# Nanobody mutations against an Emiliania huxleyi leucine-rich repeat protein

The target was a leucine-rich repeat domain-containing protein from the alga Emiliania huxleyi, possibly just one domain of it. The starting site combined a glutamate-rich stretch with nearby loops containing proline, glycine and tyrosine. The binder was a 126-residue nanobody, numbered sequentially along its chain. Every structure and binding outcome here was predicted by computer, and none was measured.

Target sequence: MERWEGGEEEEEEGEEEGEEEEGPAYPIDEGGHALVPNGVIALEGGAFYECSTLTSITLPDSLTAIGDEAFNGCDYLTAVTLPDSLASISERAFGGCSALTSLTLPDSLTSGGGCRL

Starting nanobody: DVQLVESGGGLVQAGGSLRLSCAASGFTFGNYVDYWGRQAPGKGREWVSGIYSLTDTPAYASSVKGRFTISRDNAKNTLYLQMNNLKPEDTALYYCVKVVLRSDFSPYGRRGKHYWGQGTQVTVSS

Backbone model:
């Protein structure tokens, strides 16, 4: 995925003093758990893309959507409890979750067109 | 620069209560997520509770739900953790983290700047 031309694109990143840690909005703790607080309405596409350290997640009751590839490649994610508020899941949200043994869909999804895992 | 200072830890008997504070200095504008985490002796760090800047509705780890309450006072720029019915397994270094969310998108989800406090010790004796 190489980008555009131009030899000076590097200056546009602007990360001159990188003392501040940058990372995901919902960081994964050392036990492999992420906590998404209430008030979050949607997990964006790729929210936990290829997060190989993720083993479990707490999803908030406010969550209505899980975006494309949100958990794609989370090889060690074993279980997820989907909240009853969930109205949509992208088809590839859990693609490559090889450790996920079960996923119980909430009733709101089965009436809304379904998830195709 | 944002700095976080925790206080309120101490020694308490099982069944007791403590209230932790996390005072932030340096301004933070925009959306952020505040977390309380803890690290028990010999264990890795784990999240205890989180709260999103736009709501007062928090999330909790299952081990503390019903016993701990996260809140914040925006006028004082201070995050709180009320801990009730404390148990010996709650013994840990408790720290706060503020994640200041970026407005732009990334192919790897939403990102932010992470700021960490130094922690305050809570010891629960039986």
């Amino acid at each position: 995925m190489e980008r555009w031309e131009g030899g000076e694109e590097e200056e546009e990143e602007g990360e001159e003093e990188g003392e501040e840690e940058e990372g995901p909005a919902y960081p994964i703790d050392e036990g492999g758990h992420a906590l998404v607080p209430n008030g979050v309405i949607a997990l964006e596409g790729g929210a936990f893309y290829e997060c190989s350290t993720l083993t479990s997640i707490t999803l908030p009751d406010s969550l209505t959507a899980i975006g494309d590839e949100a958990f794609n490649g989370c090889d060690y994610l074993t279980a997820v409890t989907l909240p009853d508020s969930l109205a949509s899941i992208s088809e590839r949200a859990f693609g490559g979750c090889s450790a996920l043994t079960s996923l119980t869909l909430p009733d709101s999804l089965t009436s809304g067109g379904g998830c195709r895992l | 620069d944002v700095q976080l200072v925790e206080s309120g830890g101490g020694l308490v008997q099982a069944g007791g209560s403590l209230r932790l504070s996390c005072a932030a200095s340096g301004f933070t504008f925009g959306n952020y997520v505040d977390y309380w985490g803890r690290q028990a002796p010999g264990k890795g760090r784990e999240w205890v509770s989180g709260i999103y800047s736009l709501t007062d509705t928090p999330a909790y780890a299952s081990s503390v739900k019903g016993r701990f309450t996260i809140s914040r006072d925006n006028a004082k720029n201070t995050l709180y953790l009320q801990m009730n019915n404390l148990k010996p397994e709650d013994t840990a270094l408790y720290y706060c983290v503020k994640v200041v969310l970026r407005s732009d998108f990334s192919p790897y989800g939403r990102r932010g700047k992470h700021y960490w406090g130094q922690g305050t010790q809570v010891t629960v004796s039986s």

At the start, CDR3 ran along target Glu20 to Ala25 and reached Glu44 and Tyr49. CDR1 and CDR2 covered target Pro27 and Leu35 to Gly39, while the framework met target Pro27 to Glu30. Each round was compared with the baseline, the best design up to that point.

## Round 1: V99I + P107S + Y108S

Predicted binding was weaker with these CDR3 mutations. Binder Val99 had packed against target Ala25, Pro107 had grazed target Gly45 and Gly46, and Tyr108 had rested on target Tyr49. The variant had no reliable pose, so its contacts were unknown. Losing the aromatic ring at 108 may have mattered, though that mutation was not isolated.

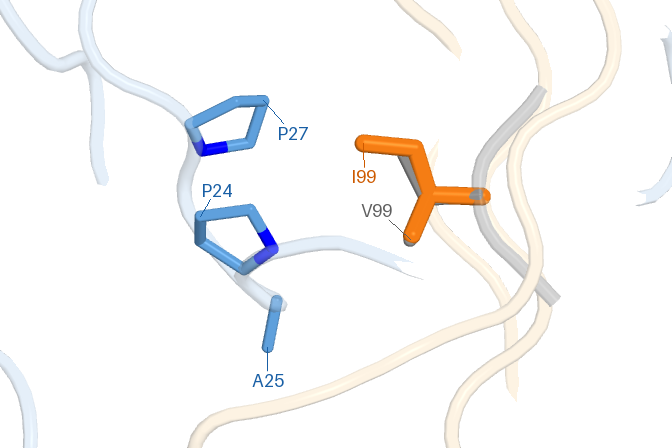
V99I near target Pro24, Ala25 and Pro27, with the old side chain gray, the new one orange and target residues blue. In every panel, a dashed line is a polar contact in that particular model; some don't hold up in repeat predictions, and the text doesn't count them.

## Round 2: G109L + R111W + K113Y

This CDR3 variant ranked far lower. Binder Gly109 had brushed target Glu44 to Ala47, Arg111 had packed on target Gly23, and Lys113 had formed a salt bridge with target Glu20. No dependable pose emerged. Removing two positive charges beside so many glutamates was a plausible cause, as was the added bulk.

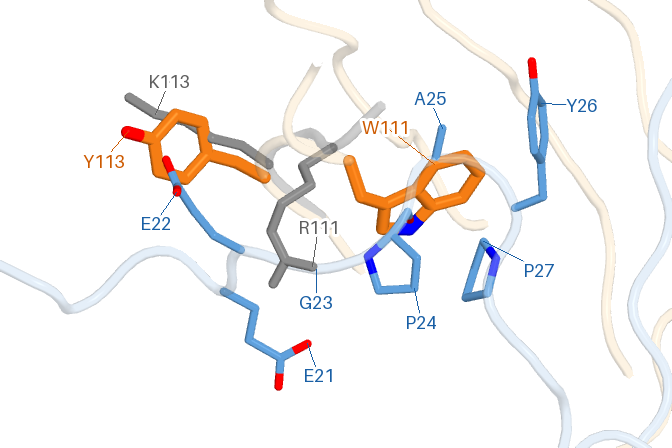
R111W + K113Y laid onto the baseline pose, beside target Glu21 to Pro27.

## Round 3: T55K + R110I

The pair was expected to reduce affinity sharply. Binder Thr55, in CDR2, had hydrogen-bonded to the backbone of target Asn38 and packed on Gly39. Binder Arg110, in CDR3, had made backbone hydrogen bonds to target Ala25 and Glu44. The variant could not be placed with confidence. Lysine lacks threonine's short-reach hydroxyl, and isoleucine offers no charge to a nearby glutamate.

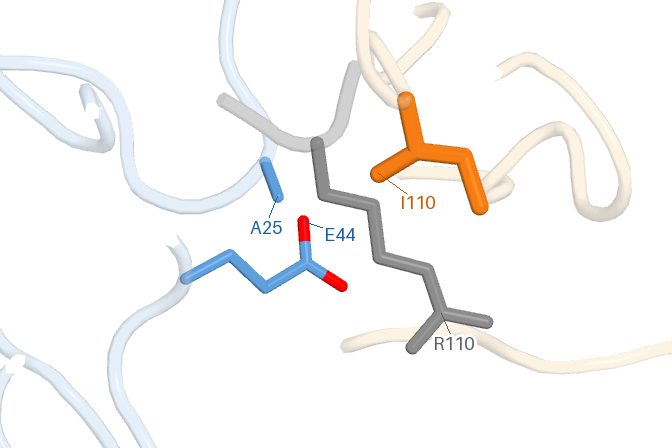
R110I overlaid on the baseline pose, with target Ala25 and Glu44.

## Round 4: I51V + G109E

Predicted affinity was lower. Binder Ile51, in CDR2, had only skimmed target Pro37, and Gly109 had lain lightly against target Glu44 to Ala47. With the new pose uncertain, those slight contacts explained little. Glutamate at 109 might have been repelled by target Glu44, or, like leucine earlier, might have restricted a flexible point in the loop.

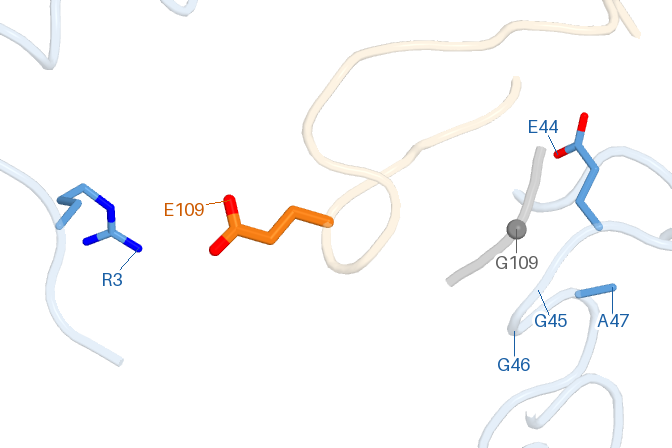
G109E placed on the baseline pose, near target Arg3 and Glu44 to Ala47.

## Round 5: T55F + G112A

These mutations were computed to be strongly unfavorable. Phenylalanine removed the binder hydroxyl beside target Asn38. Alanine added a methyl group to CDR3 where binder Gly112 had paired, backbone to backbone, with target Gly23. Alanine can still form that bond, which cast more suspicion on position 55, but there was no trustworthy pose to check.

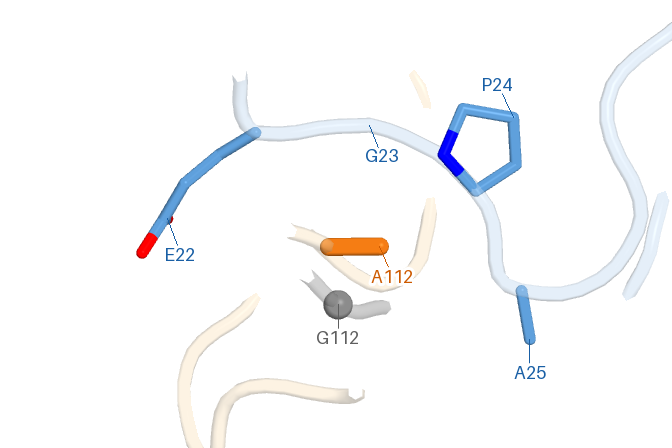
G112A superimposed on the baseline pose, alongside target Glu22 to Ala25.

## Round 6: P58T + R110K

Predicted binding became much weaker, and no clear pose formed. Binder Pro58, in CDR2, had made no consistent target contact, while Arg110 had bonded to target Ala25 and Glu44 through its backbone. Lysine preserves both that backbone and the positive charge, so the old contacts did not account for the drop.

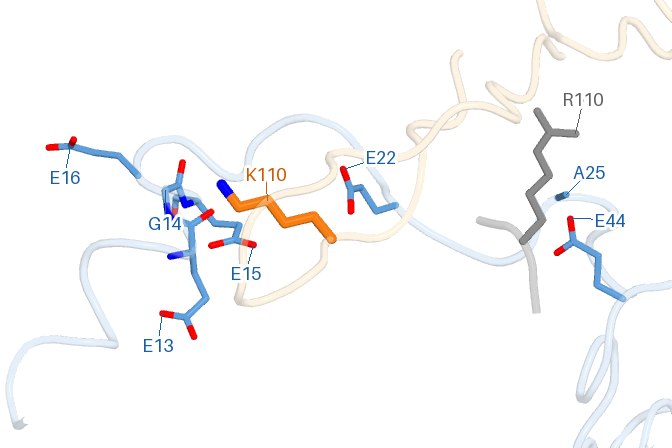
R110K laid onto the baseline pose, with target Glu13 to Glu16, Glu22, Ala25 and Glu44.

## Round 7: T55F + Y108S

The combination ranked far below the baseline and gave no settled pose. It replaced the small polar binder residue at target Asn38 and Gly39 with a ring, and removed the binder ring that had packed on target Tyr49. Either could have loosened the interface.

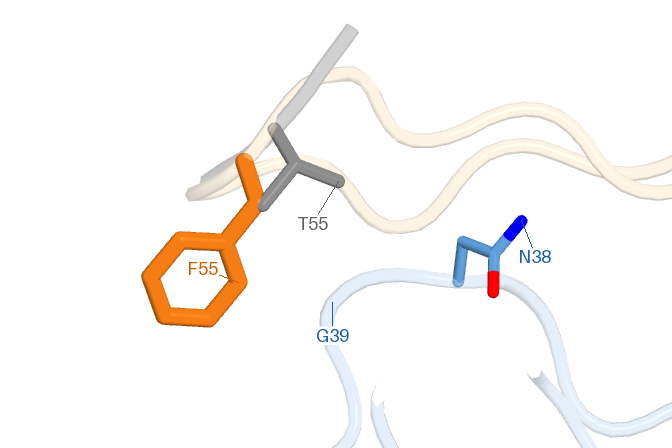
T55F overlaid on the baseline pose, next to target Asn38 and Gly39.

## Round 8: V99I + L101S

Predicted affinity fell steeply. Binder Val99 and Leu101, both in CDR3, had packed against target Ala25. The variant's placement was unresolved. Isoleucine kept the nonpolar character, whereas small, polar serine would probably have left the alanine's methyl group less well covered.

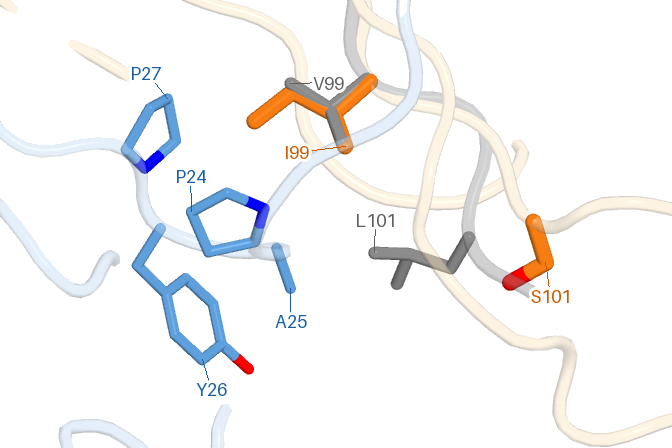
V99I + L101S placed on the baseline pose, by target Pro24 to Pro27.

## Round 9: Y52R + K113L

A large loss of affinity was expected for this pair. Binder Tyr52, in CDR2, had lain against target Pro37 and Gly39, a surface suited to a flat ring. Leucine at binder position 113 could not keep the salt bridge to target Glu20. No convincing pose was found to distinguish these possible costs.

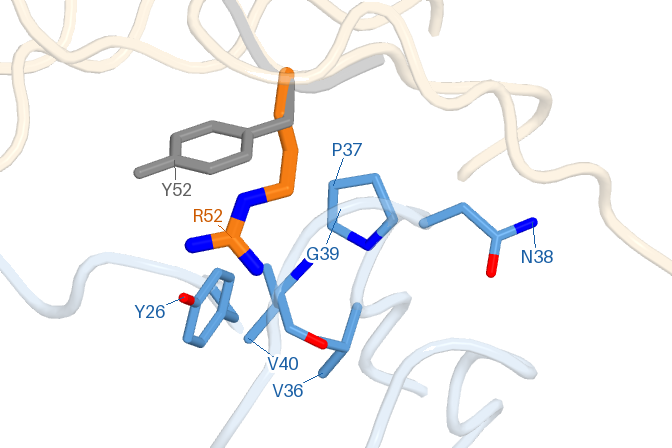
Y52R superimposed on the baseline pose, near target Tyr26 and Val36 to Val40.

## Round 10: V33Y + T55F + P107S

This set ranked much lower. Binder Val33, in CDR1, had packed on target Pro37, Thr55 had bonded to target Asn38, and Pro107 had just touched target Gly45 and Gly46. The new contacts could not be established. T55F had recurred in poorly ranked variants, although always in company.

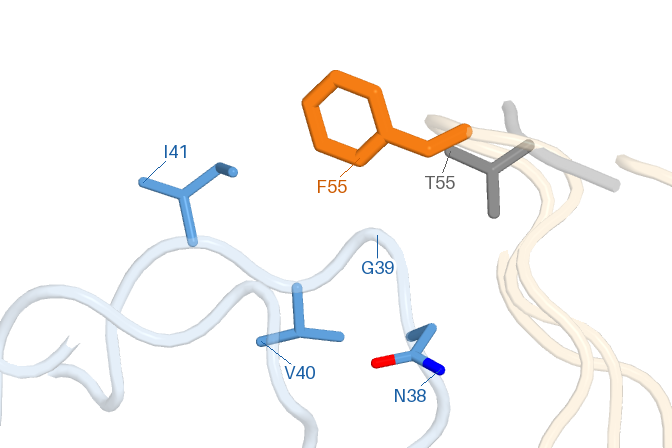
T55F laid onto the baseline pose, beside target Asn38 to Ile41.

## Round 11: Y35F + T55F + Y108S

The three mutations were computed to be highly unfavorable, leaving the pose in doubt. Binder Tyr35, in CDR1, had packed on target Pro27 and hydrogen-bonded to the backbone of target Leu35. Phenylalanine kept the ring without the hydroxyl. The other two mutations had already fared badly together in round 7, so the effect of Y35F was unclear.

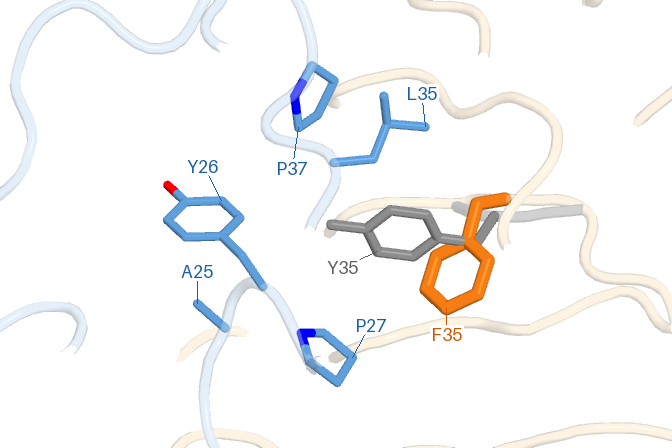
Y35F overlaid on the baseline pose, with target Ala25 to Pro27, Leu35 and Pro37.

## Round 12: V99I + P107S + G112A

Predicted binding was stronger, and this variant became the baseline. In CDR3, the larger Ile99 kept the contact with target Ala25 and also reached target Pro27. Binder Ser107 packed on target Gly45 and Glu69 and hydrogen-bonded to the latter, which proline's side chain could not do. Binder Ala112 retained the backbone bond to target Gly23 and added packing on Ala25.

The pose also shifted. Binder Val33 moved from target Pro37 to Tyr26 and Pro27, and binder Tyr35 lost its bond to target Leu35. Framework Arg45 gave up a backbone bond with target Glu30 and gained a salt bridge with target Glu21.

All three mutations had appeared in lower-ranked variants. Compared with round 1, this design kept Tyr108 and added Ala112, and either or both could explain the difference. Closer nonpolar packing around target Ala25 and Pro27 probably helped.

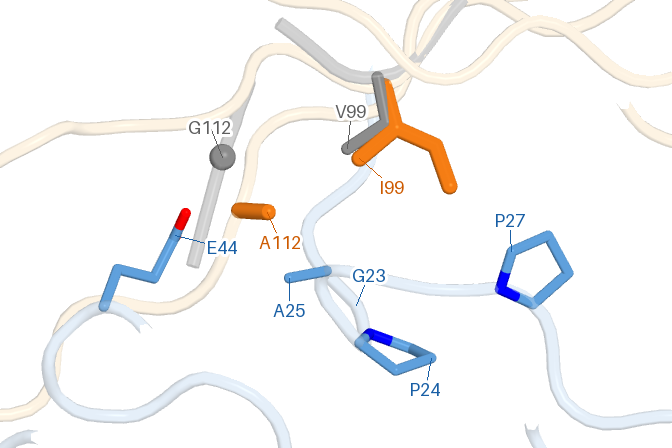
G112A + V99I with the old binder laid onto the new pose, near target Gly23 to Ala25, Pro27 and Glu44.

## Round 13: Y35F + R110K

Against the new baseline, predicted affinity was far lower. Binder Tyr35 had been packing on target Pro27, and Arg110 had been only grazing target Gly45 and Gly46. Both substitutions were conservative, and those contacts did not explain why the variant lacked a firm pose.

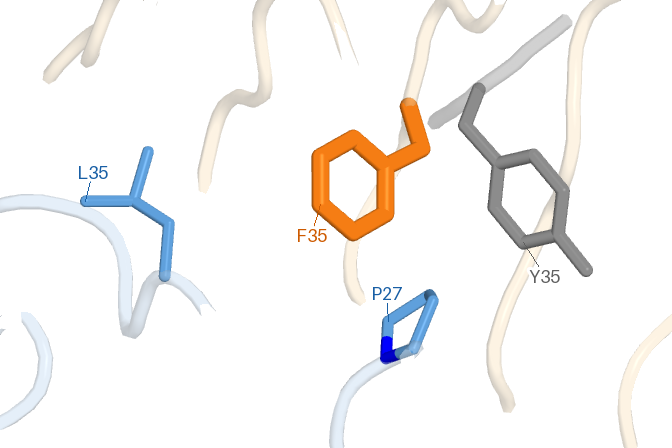
Y35F beside target Pro27 and Leu35.

## Round 14: R102M + S107M

These CDR3 mutations were expected to reduce affinity greatly. In the shifted pose, binder Arg102 had formed a salt bridge with target Glu44 and hydrogen-bonded to the backbone of Gly45, while binder Ser107 had bonded to target Glu69. No reliable pose remained. Methionine has neither a charge nor a side-chain hydrogen-bond donor, so it likely suited both acidic partners poorly.

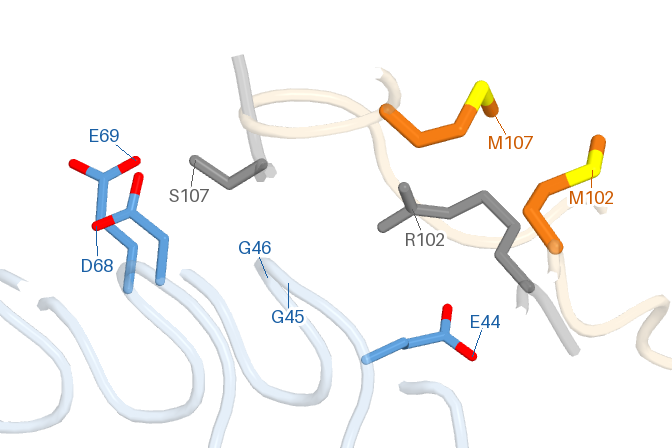
S107M + R102M placed on the baseline pose, with target Glu44 to Gly46, Asp68 and Glu69.

## Round 15: A112L + K113I

The variant ranked far lower, with an indeterminate pose. Binder Ala112 had sat against target Gly23 and Ala25, where leucine may have been too large. Isoleucine removed the charge that binder Lys113 had paired with target Glu20, as tyrosine and leucine had in earlier variants that also ranked far lower.

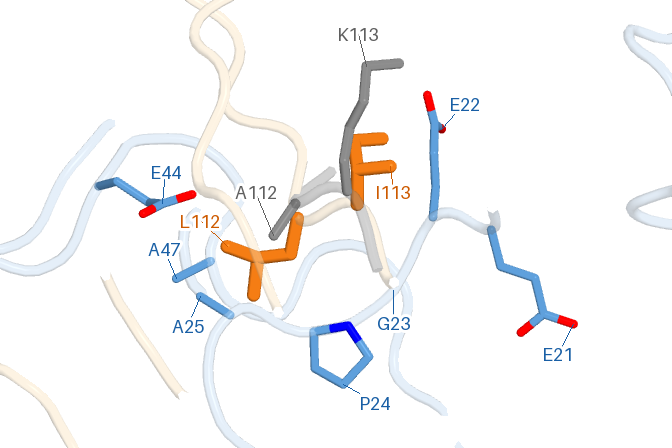
A112L + K113I superimposed on the baseline pose, near target Glu21 to Ala25, Glu44 and Ala47.

## Round 16: V33Y + R110K

Predicted binding was much stronger, and the pair joined the baseline. Binder Tyr33 kept valine's contacts with target Tyr26 and Pro27 and extended to Pro37. Binder Lys110, like the arginine before it, only brushed target Gly45 and Gly46. Elsewhere, binder Lys113 gained packing on target Glu20. Lost were the salt bridge from binder Arg45 to target Glu21 and the packing of binder Trp47 and Tyr52 on target Asp29 and Tyr26, respectively.

A ring spanning a tyrosine and two prolines offered the likeliest explanation, but neither mutation was tested alone. Both had appeared in poorly ranked variants, so their value apparently depended on the accompanying residues or the pose.

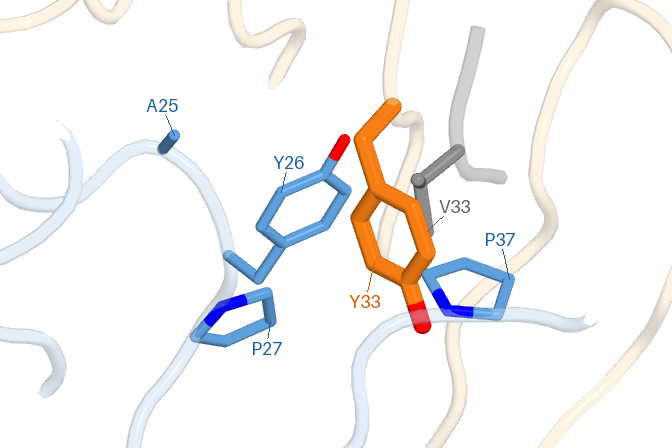
V33Y near target Ala25 to Pro27 and Pro37.

## Round 17: Y33H + R102L

The pair was computed to be very unfavorable and was not kept. Histidine put a smaller, more polar ring where binder Tyr33 had covered target Tyr26, Pro27 and Pro37. Leucine at 102, like methionine earlier, could not form a salt bridge with target Glu44. Without a credible pose, the two effects could not be separated.

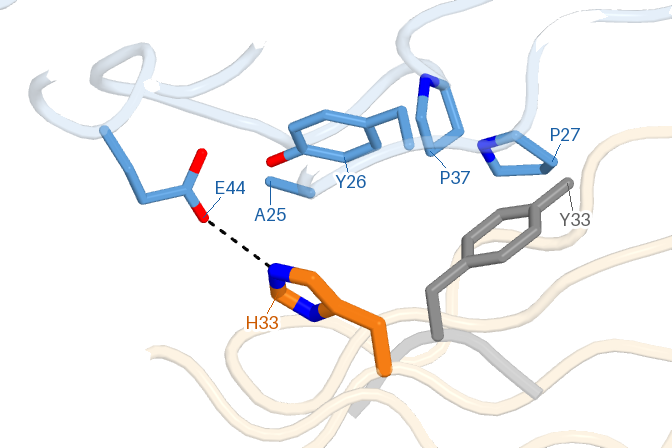
Y33H with target Ala25 to Pro27, Pro37 and Glu44.

## The final design and what the target favors

The best design came from round 16 and carried V33Y + V99I + P107S + R110K + G112A. It ranked far above the start, with a confidently predicted interface.

Final nanobody: DVQLVESGGGLVQAGGSLRLSCAASGFTFGNYYDYWGRQAPGKGREWVSGIYSLTDTPAYASSVKGRFTISRDNAKNTLYLQMNNLKPEDTALYYCVKIVLRSDFSSYGKRAKHYWGQGTQVTVSS

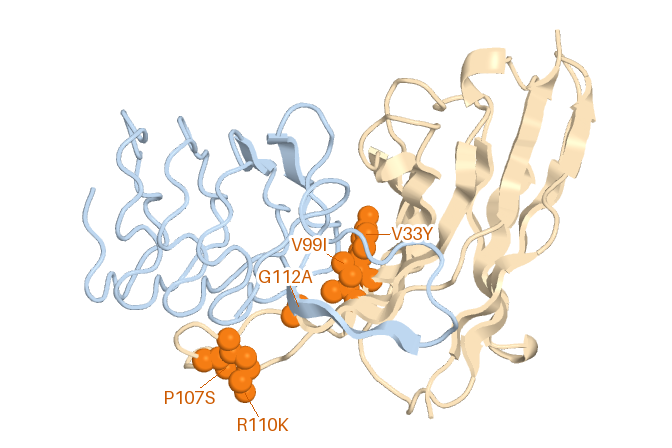
The final complex, with the target pale blue, the binder pale orange and side chains that differ from the start shown as orange spheres.

The predictions favored nonpolar cover over target Ala25, Tyr26, Pro27 and Pro37. In the binder, this came from aromatic rings at 33, 35, 47 and 52, aliphatic Ile99 and Leu101, and a small Ala112. Binder Thr55 supplied a short polar side chain for the backbone of target Asn38.

Around that patch, the models favored positive charges facing glutamates, with binder Arg102 at target Glu44 and Lys113 at target Glu20. Binder Ala112, His114 and Trp116 paired their backbones with target Gly23, Glu21 and Glu19. Binder Phe105, Tyr108 and Gly109 met target Asp68 and Glu69, while Ser107 was no longer among the main contacts. Framework Glu46 remained close to the like charge of target Glu30.

Since mutations always came in groups, the cautions are inferences. The predictions disfavored designs that removed the charge at binder position 102 or 113, enlarged Thr55 or Gly109, put leucine at 112, or replaced Leu101 or Tyr108 with serine. They also disfavored designs that swapped Tyr33 for histidine, Tyr35 for phenylalanine or Tyr52 for arginine.